An arginine on a loop, between two nearby cysteines, marks this site on 7-carboxy-7-deazaguanine synthase (QueE) from Hyperthermus butylicus. The binder is a helical miniprotein of 88 residues. All structures and outcomes here are computed, not measured, and real binding may differ.

Target sequence: MSRSARRKTSALNTVLRVVEVFASIQGEGPFTGTYSVFVRLAGCNLRCPFCDTRYAWSLEAGKPLGVEELVEEIARYEPSLVVITGGEPLLQRHPLNSLVEGLESLGLRVQLETNGILPAPARDEQLWRVYHVVSPKDVPVRVPGAKLHPSWVDYARATGRAWFKFLVANEQHVREVAEYVAKLGIPRSRVYIMPLTPEKLDMKELLELHSRIASLAVKWRLNFSPRLHLLVQLP

Starting binder: SDEFKKRFEEVVRKMEELILRYEETGDEKYLEEALRLAEEAVRLARESGDPELISEALNLLAIVLFLLGRFEEADRVLEEAMKIWEEH

Modelled complex:
């Protein structure tokens, strides 16, 4: 058998709890500006006060979708990138690996967004071969129980397929990020700082915050991530 | 103290290894053992009185509860962790 028939049959029975699937632009991190399909998985292992997707916190917020059906839905958008986000997608790790297998079989490029509390992919997982944007929540924002799993640094070093993105509001936060990544051995080329946006800002305030954080990124020689979708008023 | 923190860290390390083995094998026996360790981590953290350890332990318990399909329990545990953080 060129492939395991038992594994393929099991993948057909695999279900993900999905909150929403939609097309937009990736607004953050290294793939900013890319035409993307977002797959928001239900369930999160954190309750961040600044979370802008609180509706995805409970696993019950997701509808069960078969992986094969989900791959077909995603493919109809003809995306340049598939962004798997949530909640925390790694809570549904096993069916997520099946989804990644299906997407990669169609030549679709995949990026995962994670808070990094659960371990990085193992070499034999389908997730090993996709891109990851890891957003630790222990520094500077100090969300309870949000410790970054150390395997993410090892994974980034071994594969070159992970970046680390930090929410910051001011220069003290940037200093804390710089100290944190230096201590962990994360190279600056893999680090993004991104504005921590309060729930309600008008466009002028949003632009001013972007300008301040971008200037800090230059000063501290870190990469800057916008929240581009907010600036251009896309989902 | 240092003794509570060292014991807590060892329990967490063992729990994380079990979760990884579950992800590799699909065998729920690893999740059942991980649950026992997560509950022990919460007990140790509460005995320490350290809000940051309590919040970390509750987050870890929620992860195992999610993987076991015990979603309402996981949500309640995460709400407790958030309240502790807001008070801290």

At the start, the binder's third and fourth helices face the target, and binder D75 forms a salt bridge with that arginine, target R47.

## Design 1: Three acidic residues

Binder R13, L68 and R70 make no lasting contact with the target. True or false: with R13E, L68E and R70D, the binder no longer binds as well as the starting design?

Prediction: False; it binds about as well. The new side chains also stay clear of the target, which probably explains why their charge matters little. The starting design remains the current lead.

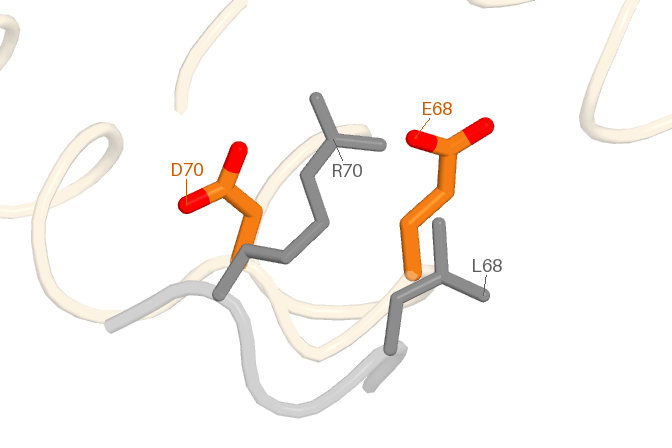
L68E and R70D, with old side chains in gray and new ones in orange; target residues, blue in close-ups, are too distant to appear. In every panel, a dashed line is a polar contact in that particular model; the description keeps to bonds found in a majority of the models.

## Design 2: Positions 20 and 82

Binder L20, on helix 1, has no regular partner, while M82, on helix 4, rests against target R47. Would L20R and M82L make a poorer binder?

Prediction: No, a slightly better one. L82 reaches target R47, P49 and W57, and R20 grazes target H149. The broader packing may help, though either edit could be responsible. Both carry forward.

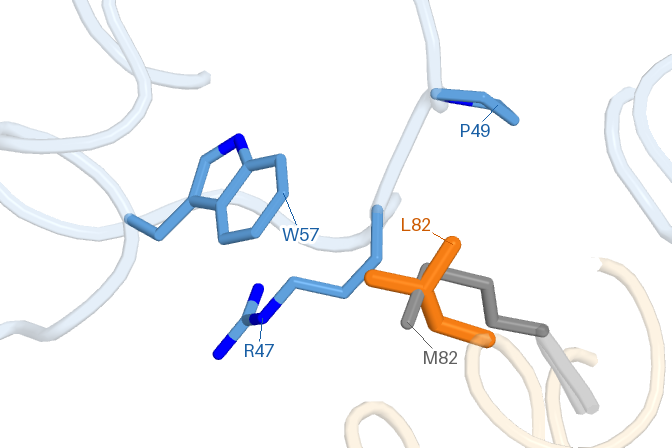
M82L beside target R47, P49 and W57.

## Design 3: Positions 55 and 82

Binder S55, on helix 3, lies against target P144, and L82 against target R47, P49 and W57. Would swapping in S55D and L82M be an upgrade?

Prediction: No, a slight downgrade. D55 keeps the proline contact, but M82 meets only target R47, and binder N59 loses its hydrogen bond to the target P144 backbone as the binder shifts. Reduced packing or a charge beside proline could be the cost. Neither edit is kept.

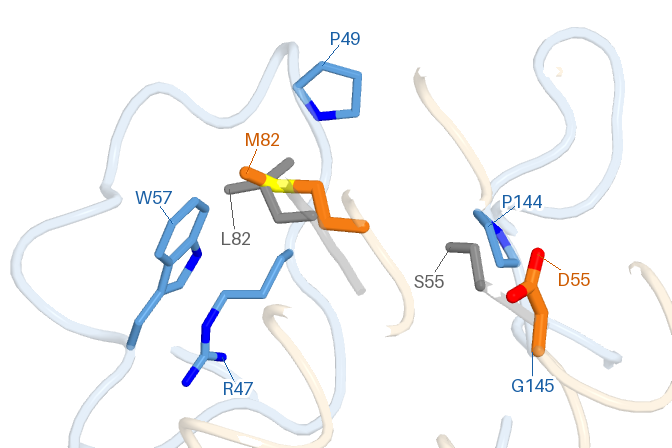
L82M and S55D with target R47, P49, W57, P144 and G145.

## Design 4: Tryptophan at 82

Binder L82 touches target R47, P49 and W57. True or false: with L82W, binding falls short of the current lead?

Prediction: False; it binds better. W82 hydrogen-bonds to the target R47 backbone and contacts target R47, P49 and P144. The binder shifts, bringing its E16 to target H149 and its E23 to target R93 and H94, while some helix 3 contacts lapse. The broad indole probably helps by spanning two loops and offering an NH donor. This becomes the current lead.

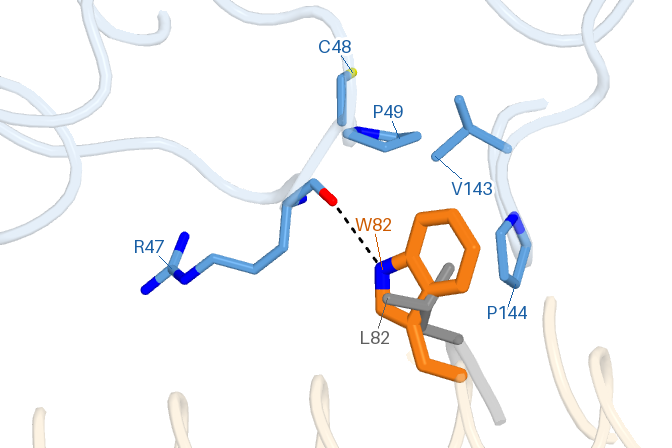
L82W, with the old binder laid onto the new pose, near target R47, P49 and P144.

## Design 5: Tyrosine at 82

Binder W82 spans target R47, P49 and P144. Suppose W82Y were present: would this be a poorer binder?

Prediction: Yes, a poorer one. Y82 still meets target R47 and P49 but loses P144 and the backbone hydrogen bond, and binder E16 and E23 lose their partners as the pose shifts. An aromatic ring alone apparently cannot replace the indole. W82 stays.

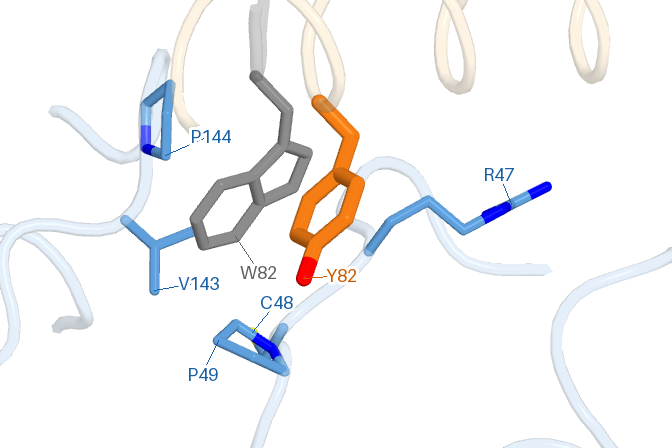
W82Y among target R47, P49 and P144.

## Design 6: Tyrosine at 20, methionine at 82

In the current lead, binder R20 has no stable contact, and W82 bridges the target's R47 and P144 loops. Would R20Y with W82M be an upgrade?

Prediction: No, a large downgrade. The binder cannot be placed reliably, so there are no contacts to explain the loss or assign it to one edit. Both are dropped.

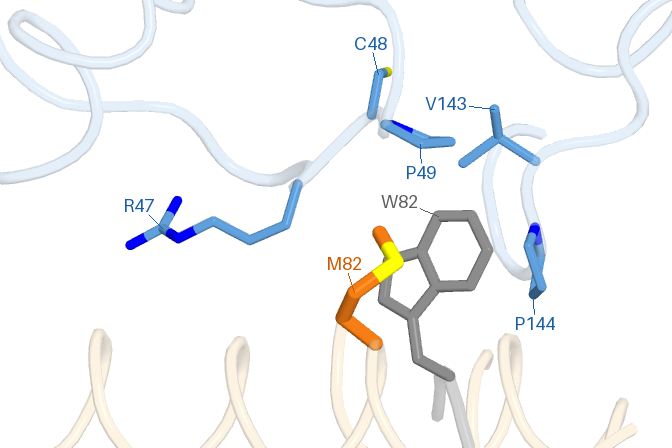
W82M near target R47, P49 and P144.

## Design 7: Positions 56 and 82

Binder E56, on helix 3, forms a salt bridge with target K147, and W82 covers target R47, P49 and P144. True or false: with E56D and W82M, the binder no longer matches the current lead?

Prediction: True; it binds far less well. In a shifted pose, D56 hydrogen-bonds to the target G145 backbone, and M82 touches only target R47. Aspartate may be too short for the salt bridge, but lost packing at 82 could also contribute. The current lead stands.

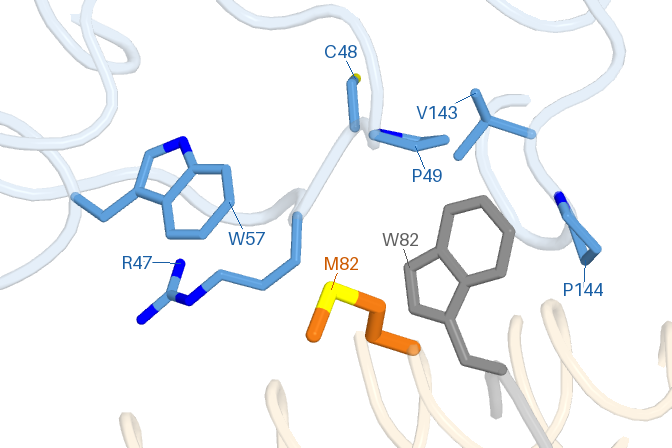
W82M with target R47, P49, W57 and P144.

## Design 8: Two methionines

Binder L78 sits against target N45 and R47, a helical turn from W82 and its hydrogen bond to target R47. Would L78M and W82M make a poorer binder?

Prediction: Yes, a far poorer one. No dependable arrangement of the complex emerges. Two flexible side chains might hold the arginine loop poorly, but that is conjecture. Neither edit is kept.

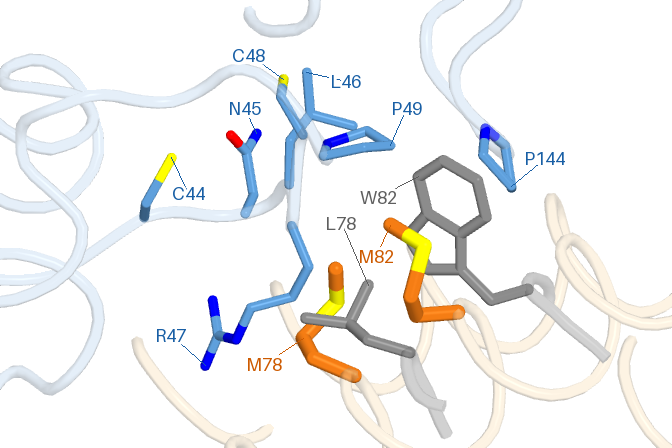
W82M and L78M beside target N45, R47, P49 and P144.

## Design 9: Positions 66 and 82

Binder F66, on helix 3, contacts target G43 and L91, while W82 contacts target R47, P49 and P144. Suppose F66L and W82M were swapped in: would that be an upgrade?

Prediction: Yes, a slight one. L66 settles against target N45 and L91, and M82 retains tryptophan's packing partners without its hydrogen bond. Since W82M accompanies large losses in other pairings, the smaller leucine may let methionine seat well, though neither edit is tested alone. Both enter the current lead.

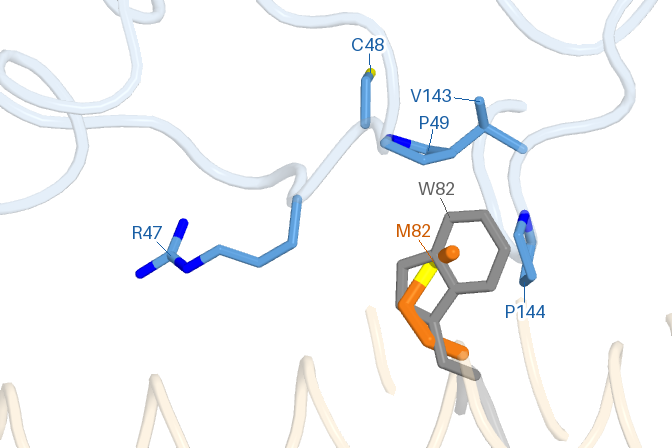
W82M against target R47, P49 and P144.

## Design 10: Two phenylalanines

Binder L66 touches target N45 and L91, and W85, on helix 4, touches target R142 and P144. True or false: L66F and W85F weaken binding relative to the current lead?

Prediction: False; it binds about as well. F66 adds target C44, while F85 keeps target P144 but loses R142. The changes may each be minor or may offset one another. Neither carries forward.

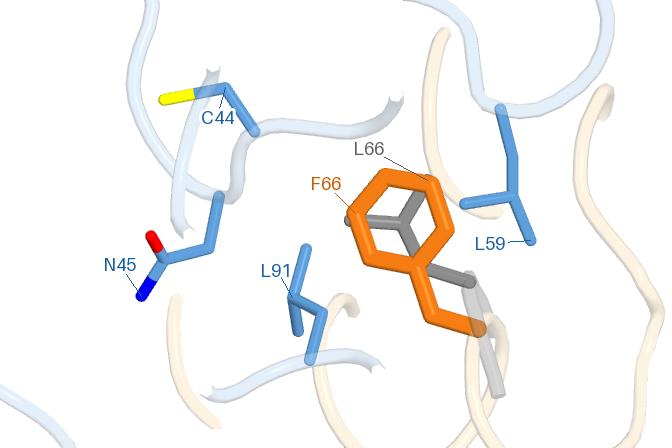
L66F with target C44, N45, L59 and L91.

## Design 11: Along helix 3

Binder L58 and A62 have no consistent partners, and L66 meets target N45 and L91. Would L58W, A62S and L66F make a poorer binder?

Prediction: No, about as good as before. W58 stays off the target, S62 brushes target N45, and F66 lies against target G43, L59 and L91. A shift in pose seems to accommodate the ring. The current lead is unchanged.

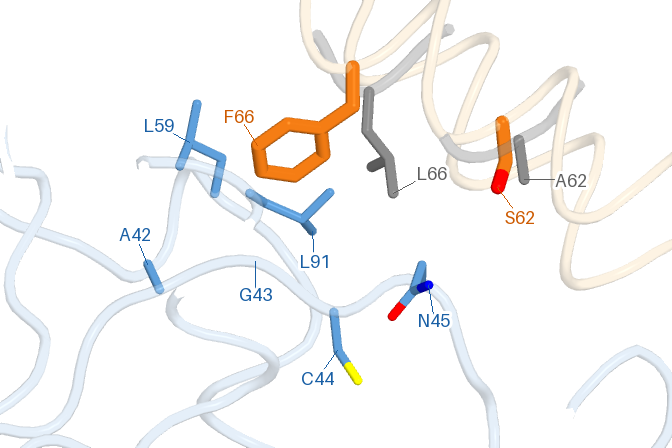
L66F and A62S near target G43, N45, L59 and L91.

## Design 12: Tyrosine at 66

Binder L66 nestles against target N45 and L91. Would swapping in L66Y be an upgrade?

Prediction: No, a large downgrade. The binder's placement becomes uncertain. Because phenylalanine is tolerated in some designs, ring size alone is an unlikely cause; burying tyrosine's hydroxyl near the target's leucines may be costly. L66 stays.

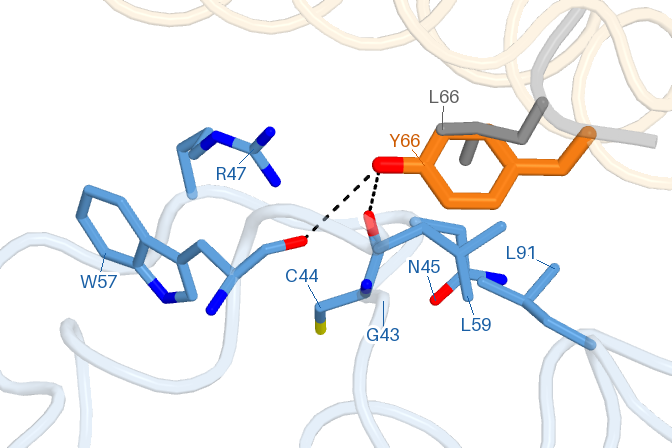
L66Y with target C44, N45, L59 and L91.

## Design 13: Positions 63 and 66

On helix 3, binder I63 contacts target N45 and L118, and L66 contacts target N45 and L91. True or false: with I63M and L66F, binding falls below the current lead?

Prediction: True, far below. The binder docks differently, with M63 on target L91, R93 and L118, and F66 on target R17, L59, Q92 and P95. Both leave target N45. Branched isoleucine may help fix the helix in place, although I63M is not tested alone. Both edits are dropped.

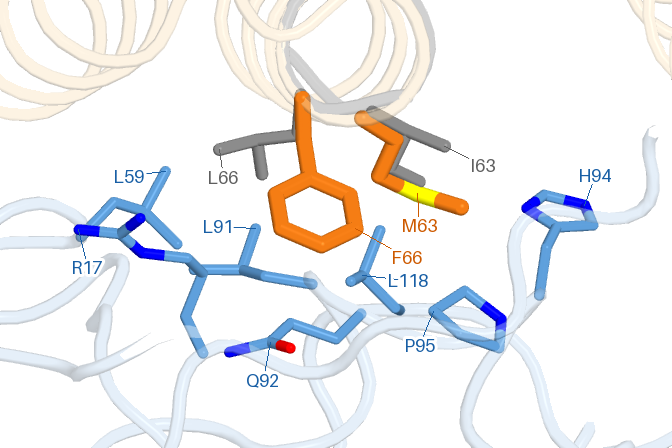
L66F and I63M, with the old binder laid onto the new pose, near target R17, L59, L91, Q92, P95 and L118.

## Design 14: Positions 66 and 67

Binder L66 rests on target N45 and L91, and its neighbour L67 only skims that leucine. Would L66F and L67Y make a poorer binder?

Prediction: Yes, a much poorer one. No trustworthy pose results, so contacts offer no explanation, though adjacent rings might crowd this end of helix 3. The current lead holds.

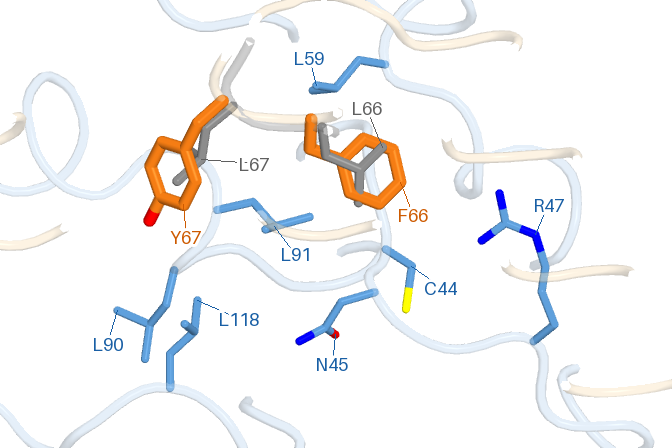
L66F and L67Y with target N45, L59, L90, L91 and L118.

## What this target wants

The best overall is design 9: SDEFKKRFEEVVRKMEELIRRYEETGDEKYLEEALRLAEEAVRLARESGDPELISEALNLLAIVLLLLGRFEEADRVLEEAMKIWEEH

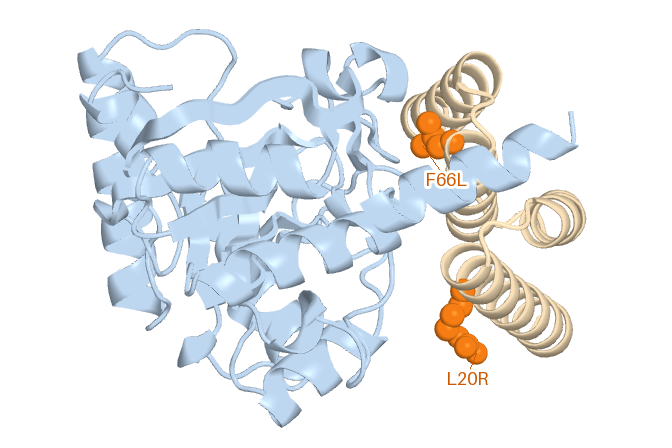
The final complex, with the target pale blue, the binder pale orange and side chains that differ from the start as orange spheres.

This design is predicted to bind far better than the start, with moderate confidence in its interface. Position 82 has returned to methionine, so the net edits are just L20R and F66L. Binder R20 has no lasting target contact, so the contacts do not explain any contribution it makes.

The predictions favor a largely nonpolar face on helices 3 and 4, fitted around the target's N45 and R47. Binder D75 supplies a negative charge for the arginine, while L78 and M82 pack against it. Binder I63 and L66 join target N45 to target L118 and L91. On the flanks, binder F71 meets target L59 and E60, and binder S55 and W85 meet target P144. Binder N59 hydrogen-bonds to the target N45 backbone, and binder E16 to target H149. Several of these binder residues, including D75, are never edited, so their importance is inferred from contacts.

At binder position 82, the predictions favor reaching both target prolines, P49 and P144, as tryptophan does alongside F66 and methionine does alongside L66. Position 66 suits leucine or, in some settings, phenylalanine. The predictions argue against tyrosine at 66 or 82 and, less certainly because they come in paired edits, against R20Y, S55D, E56D, I63M, L67Y and L78M.